The target is a bacterial Clp R domain-containing protein, with this sequence: MTGPEPLRLTEILTTSSAVANYLGQPEVTAGHMLSAIAILRGEMTMESLGRPVSPLVSRIQGGGGAEPRVRELAQRWFARLGGDVGAALDDVQLASFLEELYGLTSET

The starting binder is a nanobody, numbered sequentially along its chain: QVKLQESGGGLVQPGGSLRLSCASSVPISGMDMMGWYRQAPGKQRELVAGIFQNGFLLYADSVKGRFTISRDDAKNTVFLQMNSLTTEDTAVYYCNARRRRYGIRIDYWGQGTQVTVSS

The predicted pose of the binder on its target:
Amino acid sequence: MTGPEPLRLTEILTTSSAVANYLGQPEVTAGHMLSAIAILRGEMTMESLGRPVSPLVSRIQGGGGAEPRVRELAQRWFARLGGDVGAALDDVQLASFLEELYGLTSET
Amino acid sequence: QVKLQESGGGLVQPGGSLRLSCASSVPISGMDMMGWYRQAPGKQRELVAGIFQNGFLLYADSVKGRFTISRDDAKNTVFLQMNSLTTEDTAVYYCNARRRRYGIRIDYWGQGTQVTVSS
């Protein structure tokens, strides 16, 4: 039995988008991305975030996306991983990613 | 079967603009990501811009601030507005759609459209 599979940037971003949509929120926050990572690691479920919000709220396209600092964090890691959204983060990289992400939550 | 059709490529002078369109044969609202990739001769295909289901955006550093990706779910179309073009932007541009089906991630690709920036 091998250890947990490494997380890929595309999975983190896709799941972060799904968390924001589940909560009916137009922008991915650092908190959404932390929840996404916990979900991907099997440490929590989408349902543990509460009841889903109406899909009509999540259809606001001009407001959909990510907070600027979260988007910049994703852009930096995209570049660090060689411009490959399918690249896996090793343990050291994931720790650094989480450290940057926690930094964003403490600033609010 | 998903079919993606690019349009809007062509020859343009440096400093000029082009708008690429990618029409999908199926709803794009169900895709995890829609994206534009490009490939110049002798180089690897690279993601230029991506837009996720909720509107989350990614851009390659080389195009950030000059290119804008957008989507119109009602028209099943994704766009790439390319401004301030340079010769470094010369490439074949490919539309990409990514989704999960039966637990498997699947990529769909268009045939590509040539963009040539030359004085």

All structures and outcomes below are computed predictions, and none has been tested by experiment.

The first trial checks D32I+R98A in silico, and the pair looks like a downgrade from the starting design. Binder Asp32, in CDR1, rests against Thr14 on a target helix, while Arg98, in CDR3, only grazes target Thr10 and Val85. Both replacements exchange a charge for a nonpolar group. The variant cannot be placed reliably on the target, and the two effects cannot be separated. The starting design remains the running best.

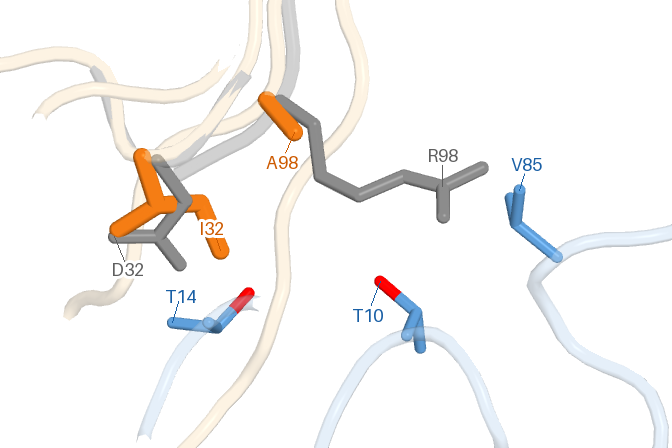
D32I+R98A overlaid on the earlier pose near target Thr10, Thr14 and Val85, with old side chains gray, new ones orange and target residues blue. Throughout, dashed lines are the polar contacts of just the one model drawn; some don't hold up in repeat predictions, and the text doesn't count them.

After D32N+L57R in trial 2, predicted affinity for the target is reduced. Asparagine keeps roughly the shape of Asp32 beside target Thr14 but removes its charge. Arginine adds a long, positive side chain in CDR2, where Leu57 only brushes target Gln75. No dependable binding geometry emerges to show which change matters, and neither is kept.

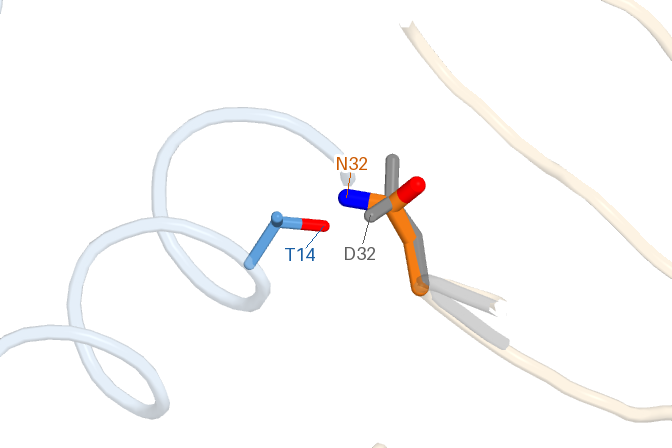
D32N overlaid on the earlier pose beside target Thr14.

In trial 3, F56L is predicted to reduce binding. The ring of binder Phe56, in CDR2, lies against target Leu13, Gly65, Ala66, Arg71 and Ala74, spanning helical and loop surfaces. Leucine is also hydrophobic but smaller, and in this binder it may fill that space less well. Its own contacts are uncertain, and Phe56 stays in the running best.

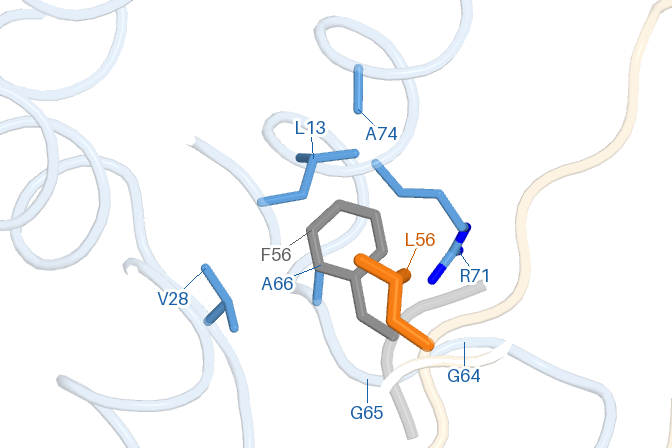
F56L among target Leu13, Gly65, Ala66, Arg71 and Ala74.

With G55I in trial 4, binding is expected to decrease relative to the running best. Binder Gly55, in CDR2, makes only glancing contact with the target loop at Gly64 and Gly65. Isoleucine branches close to the backbone and restricts its conformations, which may disturb this part of CDR2. The variant gives no trustworthy pose to confirm that idea and is dropped.

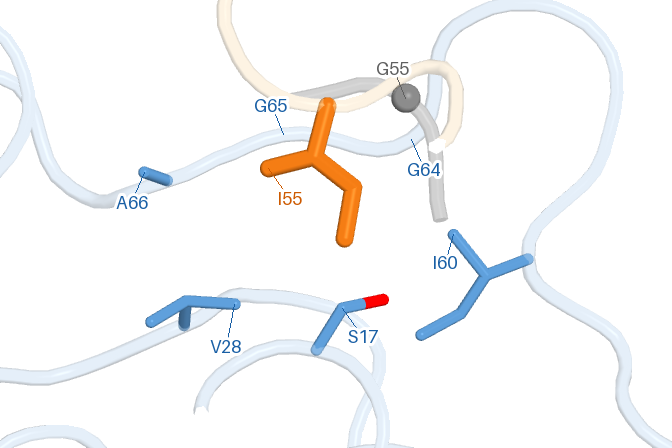
G55I near target Ser17, Val28, Ile60, Gly64 and Gly65.

Checked in silico in trial 5, L58F looks like a downgrade. Binder Leu58, in CDR2, nestles against the helical target residues Leu13, Ala74, Gln75 and Phe78. Phenylalanine preserves the hydrophobic character, so the likelier difficulty is fitting a larger, rigid ring against this surface. The variant's placement is unresolved, and Leu58 is retained.

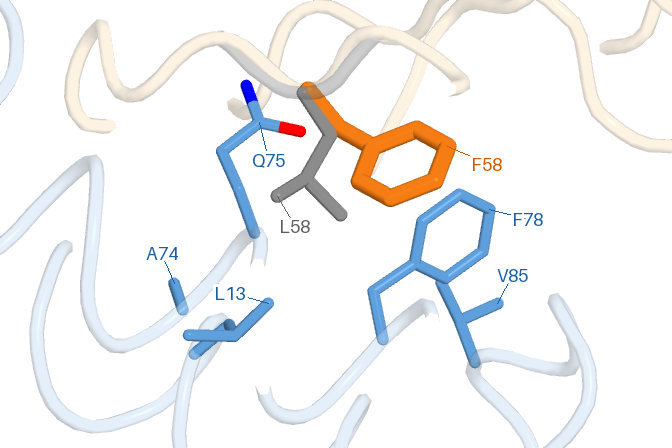
L58F overlaid on the earlier pose among target Leu13, Ala74, Gln75, Phe78 and Val85.

After N54M+L57T in trial 6, predicted affinity for the target is greatly improved. Binder Asn54, in CDR2, sits against target Ser17 and hydrogen-bonds to both Ser17 and Gly65. Methionine gives up those bonds and instead lays its longer, flexible side chain against target Ser17, Asn21 and Pro26. Binder position 57 stays peripheral: leucine brushes target Gln75, and threonine lightly touches Gly62, Gly63, Gly64 and Arg71 as well.

Hydrogen bonds at an interface must repay the cost of taking polar groups out of water, so trading them for nonpolar packing can be favorable. That is a plausible reading here, although neither replacement is tested alone. Both are carried forward in the new running best.

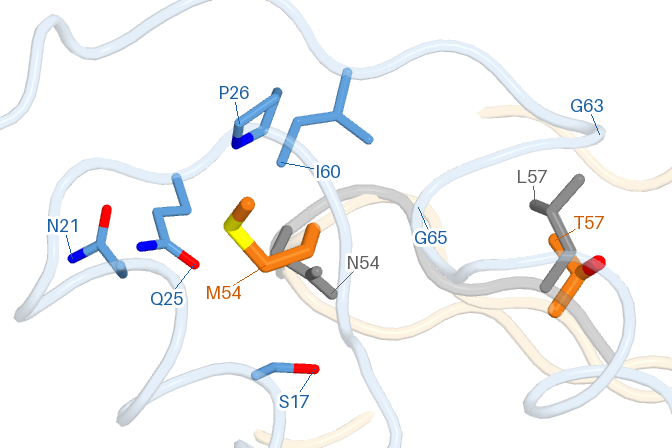
N54M+L57T with target Ser17, Asn21, Pro26, Gly63 and Gly65.

In trial 7, Y102G is predicted to leave binding essentially unaltered. Neither tyrosine nor glycine at this CDR3 position keeps a steady contact with the target, which probably explains why an entire aromatic side chain can go with so little effect. The replacement is not adopted.

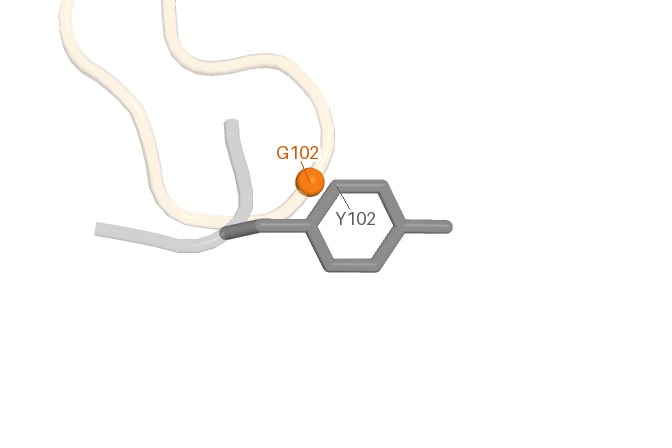
Y102G, with no target residue close enough to be drawn.

Once D32N is considered alone in trial 8, binding is expected to decrease sharply relative to the running best. Binder Asp32 still lies against target Thr14, whereas the asparagine variant has no well-defined position on the target. Since the two side chains are nearly the same size, the result suggests that the charge or hydrogen-bonding pattern of the carboxylate matters. The contact with Thr14 does not by itself explain so large a loss.

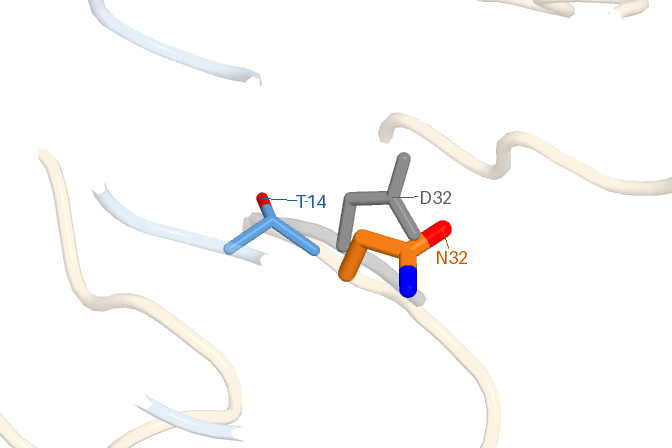
D32N superimposed on the earlier pose next to target Thr14.

Trial 9 checks D32T in silico, and it looks like a large downgrade. Threonine offers target Thr14 a small polar neighbor, but one that is neutral and branched, and the complex is no longer modelled with confidence. Polarity alone is apparently not enough at binder position 32, and the aspartate stays.

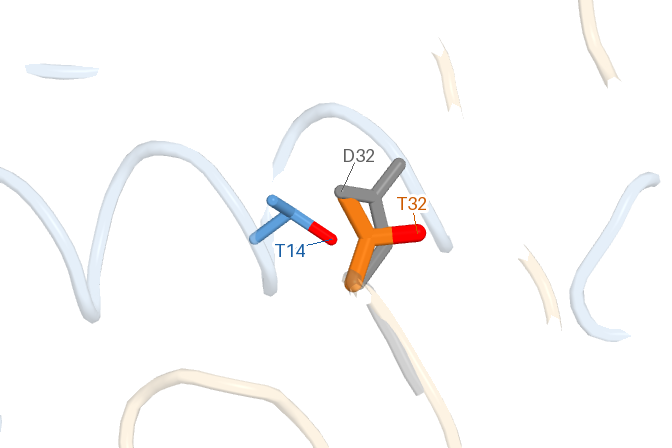
D32T overlaid on the earlier pose beside target Thr14.

After G55Y in trial 10, predicted affinity is about unchanged. Where binder Gly55 merely skims target Ile60, Gln61, Gly64 and Gly65, tyrosine packs against Ala20, hydrogen-bonds to the backbone of Gln25 and pairs its own backbone with that of Gly65. Elsewhere, binder Phe52 reaches target Thr10, and backbone hydrogen bonds link binder Asp32 to target Thr14 and binder Phe52 to target Ser17.

However, binder Met54 loses its packing against target Ser17, Asn21 and Pro26. The gains and losses appear to cancel, which shows why a new contact must be weighed against whatever it displaces. Gly55 is retained.

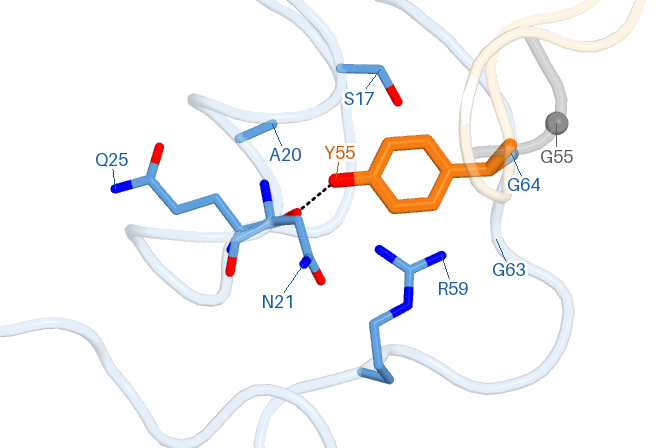
G55Y near target Ser17, Ala20, Asn21, Gln25 and Gly64.

In trial 11, Y102L+G103S does not appreciably alter modelled binding. These CDR3 positions have no persistent target contact before or after replacement. As in trial 7, this stretch of the binder seems to lie outside the working interface, and the running best is unchanged.

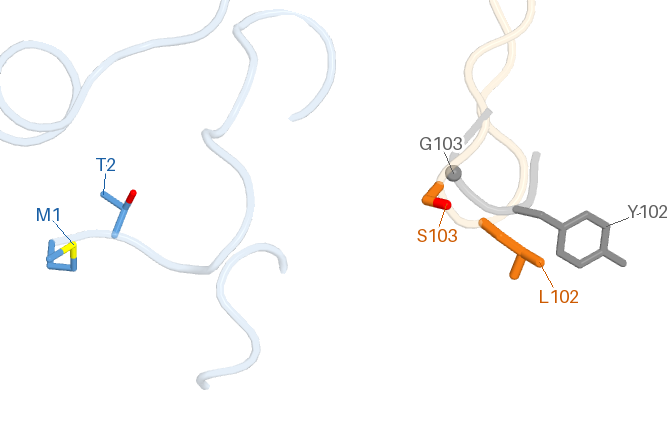
Y102L+G103S with target Met1 and Thr2.

With M54D in trial 12, binding is expected to fall far below that of the running best. Binder Met54 lies along target Ser17, Asn21 and Pro26, while the aspartate variant cannot be positioned reliably. A short, charged side chain probably cannot reproduce that packing and is costly to remove from water. Met54 is kept.

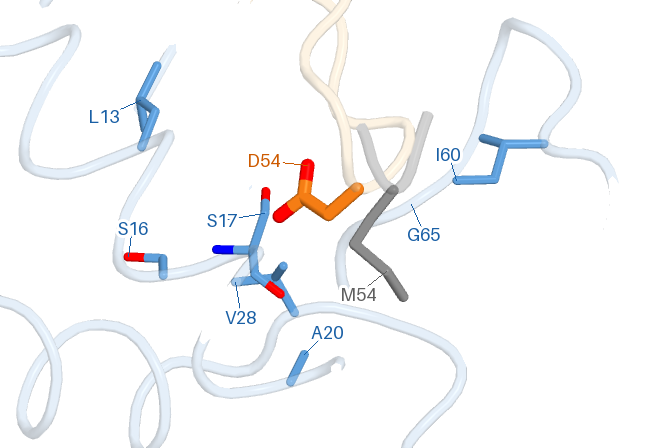
M54D overlaid on the earlier pose near target Ser17, Ala20, Val28, Ile60 and Gly65.

Checked in silico in trial 13, D32Y+F52H looks like a large downgrade. Tyrosine puts a bulky ring where binder Asp32 meets target Thr14, and histidine puts a smaller, more polar ring where Phe52, in CDR2, meets target Leu13. The new contacts are uncertain. Either change could be harmful, but replacing Asp32 alone is already costly, so this rejected pair says little about histidine.

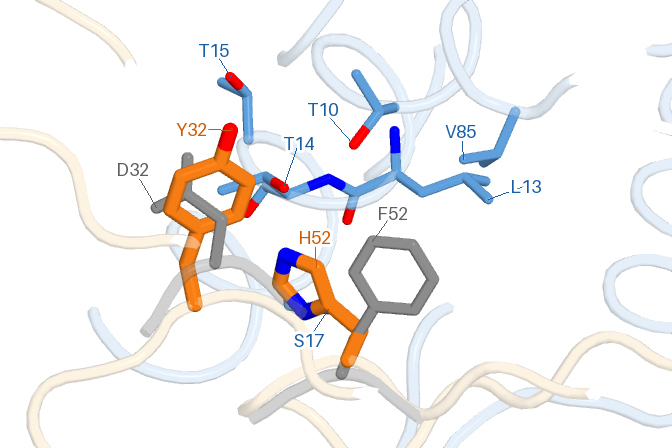
D32Y+F52H overlaid on the earlier pose near target Thr10, Leu13, Thr14 and Ser17.

After F52I+Y59R in trial 14, predicted affinity is greatly reduced. Isoleucine removes the flat aromatic face that binder Phe52 presents to target Leu13. Binder Tyr59, also in CDR2, uses its backbone to hydrogen-bond to target Gln75. Arginine could in principle keep that bond, though it changes the local shape and charge. With no secure pose and neither change isolated, the cause remains open, and both are discarded.

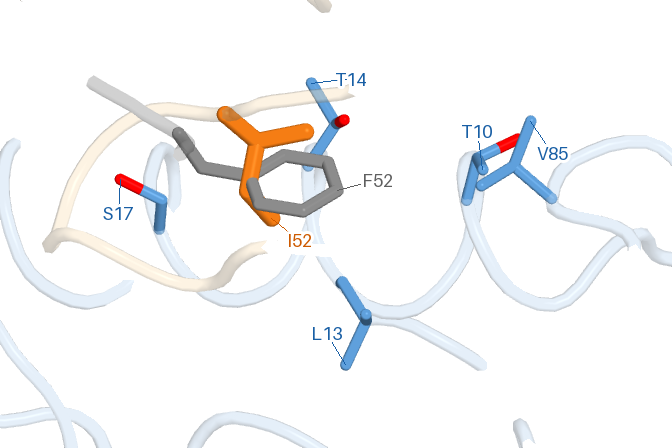
F52I near target Thr10, Leu13, Thr14, Ser17 and Val85.

In trial 15, G55M is predicted to reduce binding strongly. In place of glycine's light contacts, methionine packs against target Ser17, Glu27, Val28 and Gly65 and forms backbone-to-backbone hydrogen bonds with Gly64 and Gly65. Binder Phe52 also gains target Thr10, but binder Met54 loses target Ser17 and Pro26.

The adjacent methionines may compete for the surface around Ser17. Yet Tyr55 also displaces Met54 without a net penalty, so the contacts do not fully explain this loss. Gly55 stays.

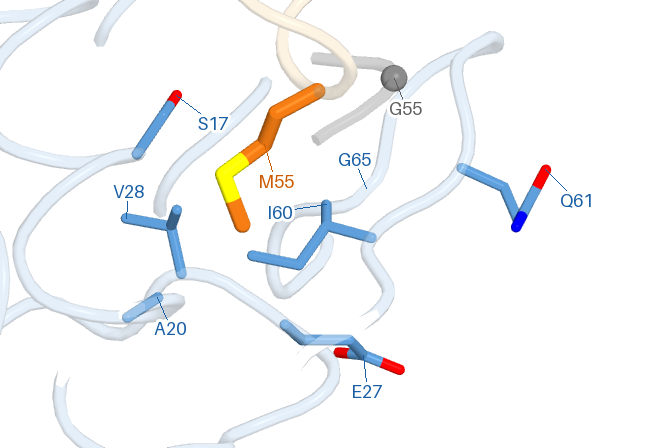
G55M among target Ser17, Glu27, Val28 and Gly65.

Once F56L is considered in trial 16, now alongside Met54 and Thr57, binding is expected to increase relative to the running best. In this background, binder Phe56 contacts target Leu13, Val28, Met33, Ala66, Arg71 and Ala74, and its backbone hydrogen-bonds to that of Gly64. Leucine keeps only Leu13 and Ala66. Binder Phe52 gains packing against target Thr14, while binder Leu58 loses it against target Gln75.

The reduced contact does not readily explain an improvement, although a smaller side chain may let the altered CDR2 settle more comfortably. The same replacement is unfavorable in trial 3, so its predicted effect depends on the neighbors at binder positions 54 and 57, singly or together. Leu56 joins the running best.

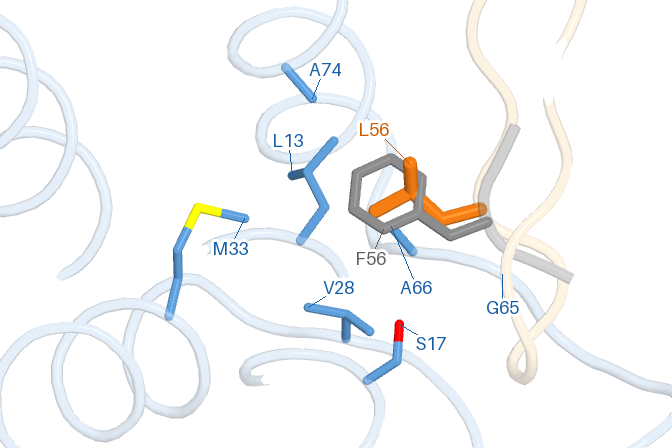
F56L among target Leu13, Val28, Met33, Ala66 and Ala74.

Trial 17 checks D32N+I106T in silico, and the pair looks like a large downgrade. Binder Asp32 rests on target Thr14, whereas Ile106, in CDR3, has no lasting target contact. The variant yields no convincing pose. Trial 8 makes the loss of aspartate the likelier cause, though an indirect effect of Thr106 cannot be excluded. Neither replacement is kept.

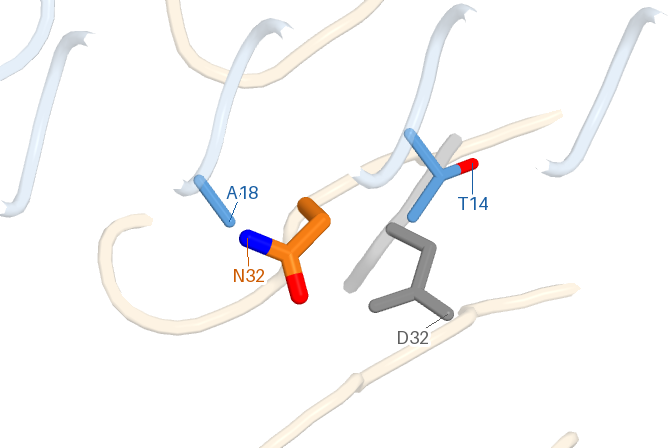
D32N beside target Thr14 and Ala18.

After D32N+R98L in trial 18, predicted affinity is reduced. Here binder Asn32 preserves the packing against target Thr14. Binder Leu98 grazes target Thr10 but loses arginine's light touch on Val85, and binder Arg100 gains a hydrogen bond to target Thr14. That bond, or the removal of a positive charge along with the negative one, may explain why the loss is milder than in trials 8 and 17. The pair is not adopted.

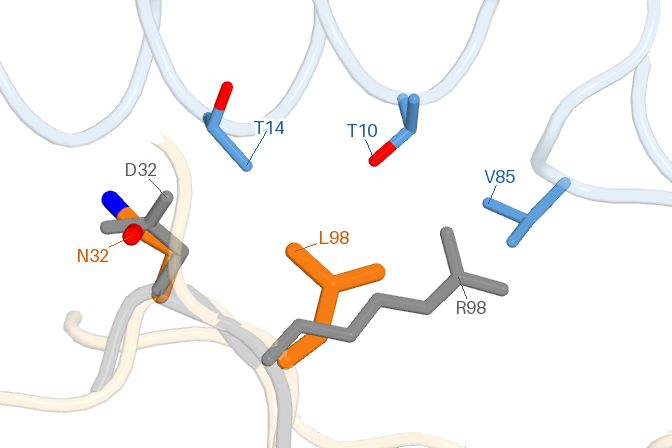
D32N+R98L near target Thr10, Thr14 and Val85.

The overall best design carries N54M+L57T+F56L. It is predicted to bind far better than the starting nanobody, and its interface is modelled with moderate confidence.

Its sequence is: QVKLQESGGGLVQPGGSLRLSCASSVPISGMDMMGWYRQAPGKQRELVAGIFQMGLTLYADSVKGRFTISRDDAKNTVFLQMNSLTTEDTAVYYCNARRRRYGIRIDYWGQGTQVTVSS

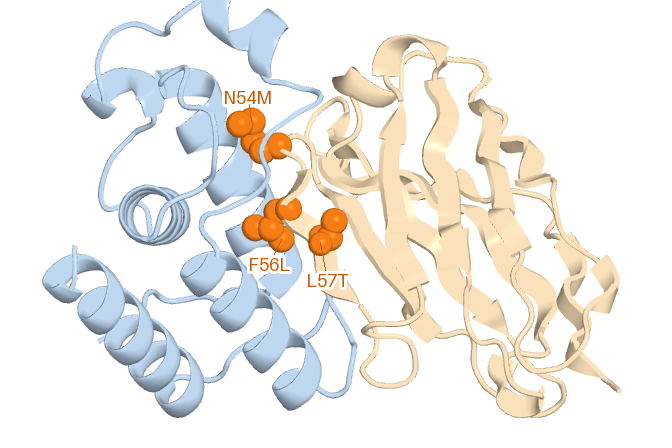
The whole final complex, with the target pale blue, the binder pale orange and the side chains introduced by N54M+L57T+F56L as orange spheres.

Against this target, the predictions favor an interface carried mainly by hydrophobic side chains in CDR2. Binder Phe52, Leu56 and Leu58 gather around target Leu13, with Phe52 extending to Thr14, Leu56 to Ala66, and Leu58 to Ala74, Phe78 and Val85. The binder's framework adds Leu47 against target Phe78 and Val85, and Lys64 against target Gln75, which also hydrogen-bonds to the backbone of binder Tyr59.

The favored binder has a long, flexible, nonpolar methionine at position 54, reaching target Ser17, Asn21 and Pro26. Leucine is preferred to phenylalanine at position 58, and also at position 56 once Met54 and Thr57 are present. Aspartate is favored at position 32, beside target Thr14, since every variant lacking it fares worse. Phe52 is best retained, although it is only ever replaced together with another residue.

The predictions argue against aspartate at binder position 54 and against even conservative neutral replacements at position 32. Position 55 is best left as glycine: tyrosine is tolerated without gain, while isoleucine and methionine are unfavorable. The replacements tried at positions 102 and 103, which make no steady contact with the target, bring no predicted benefit.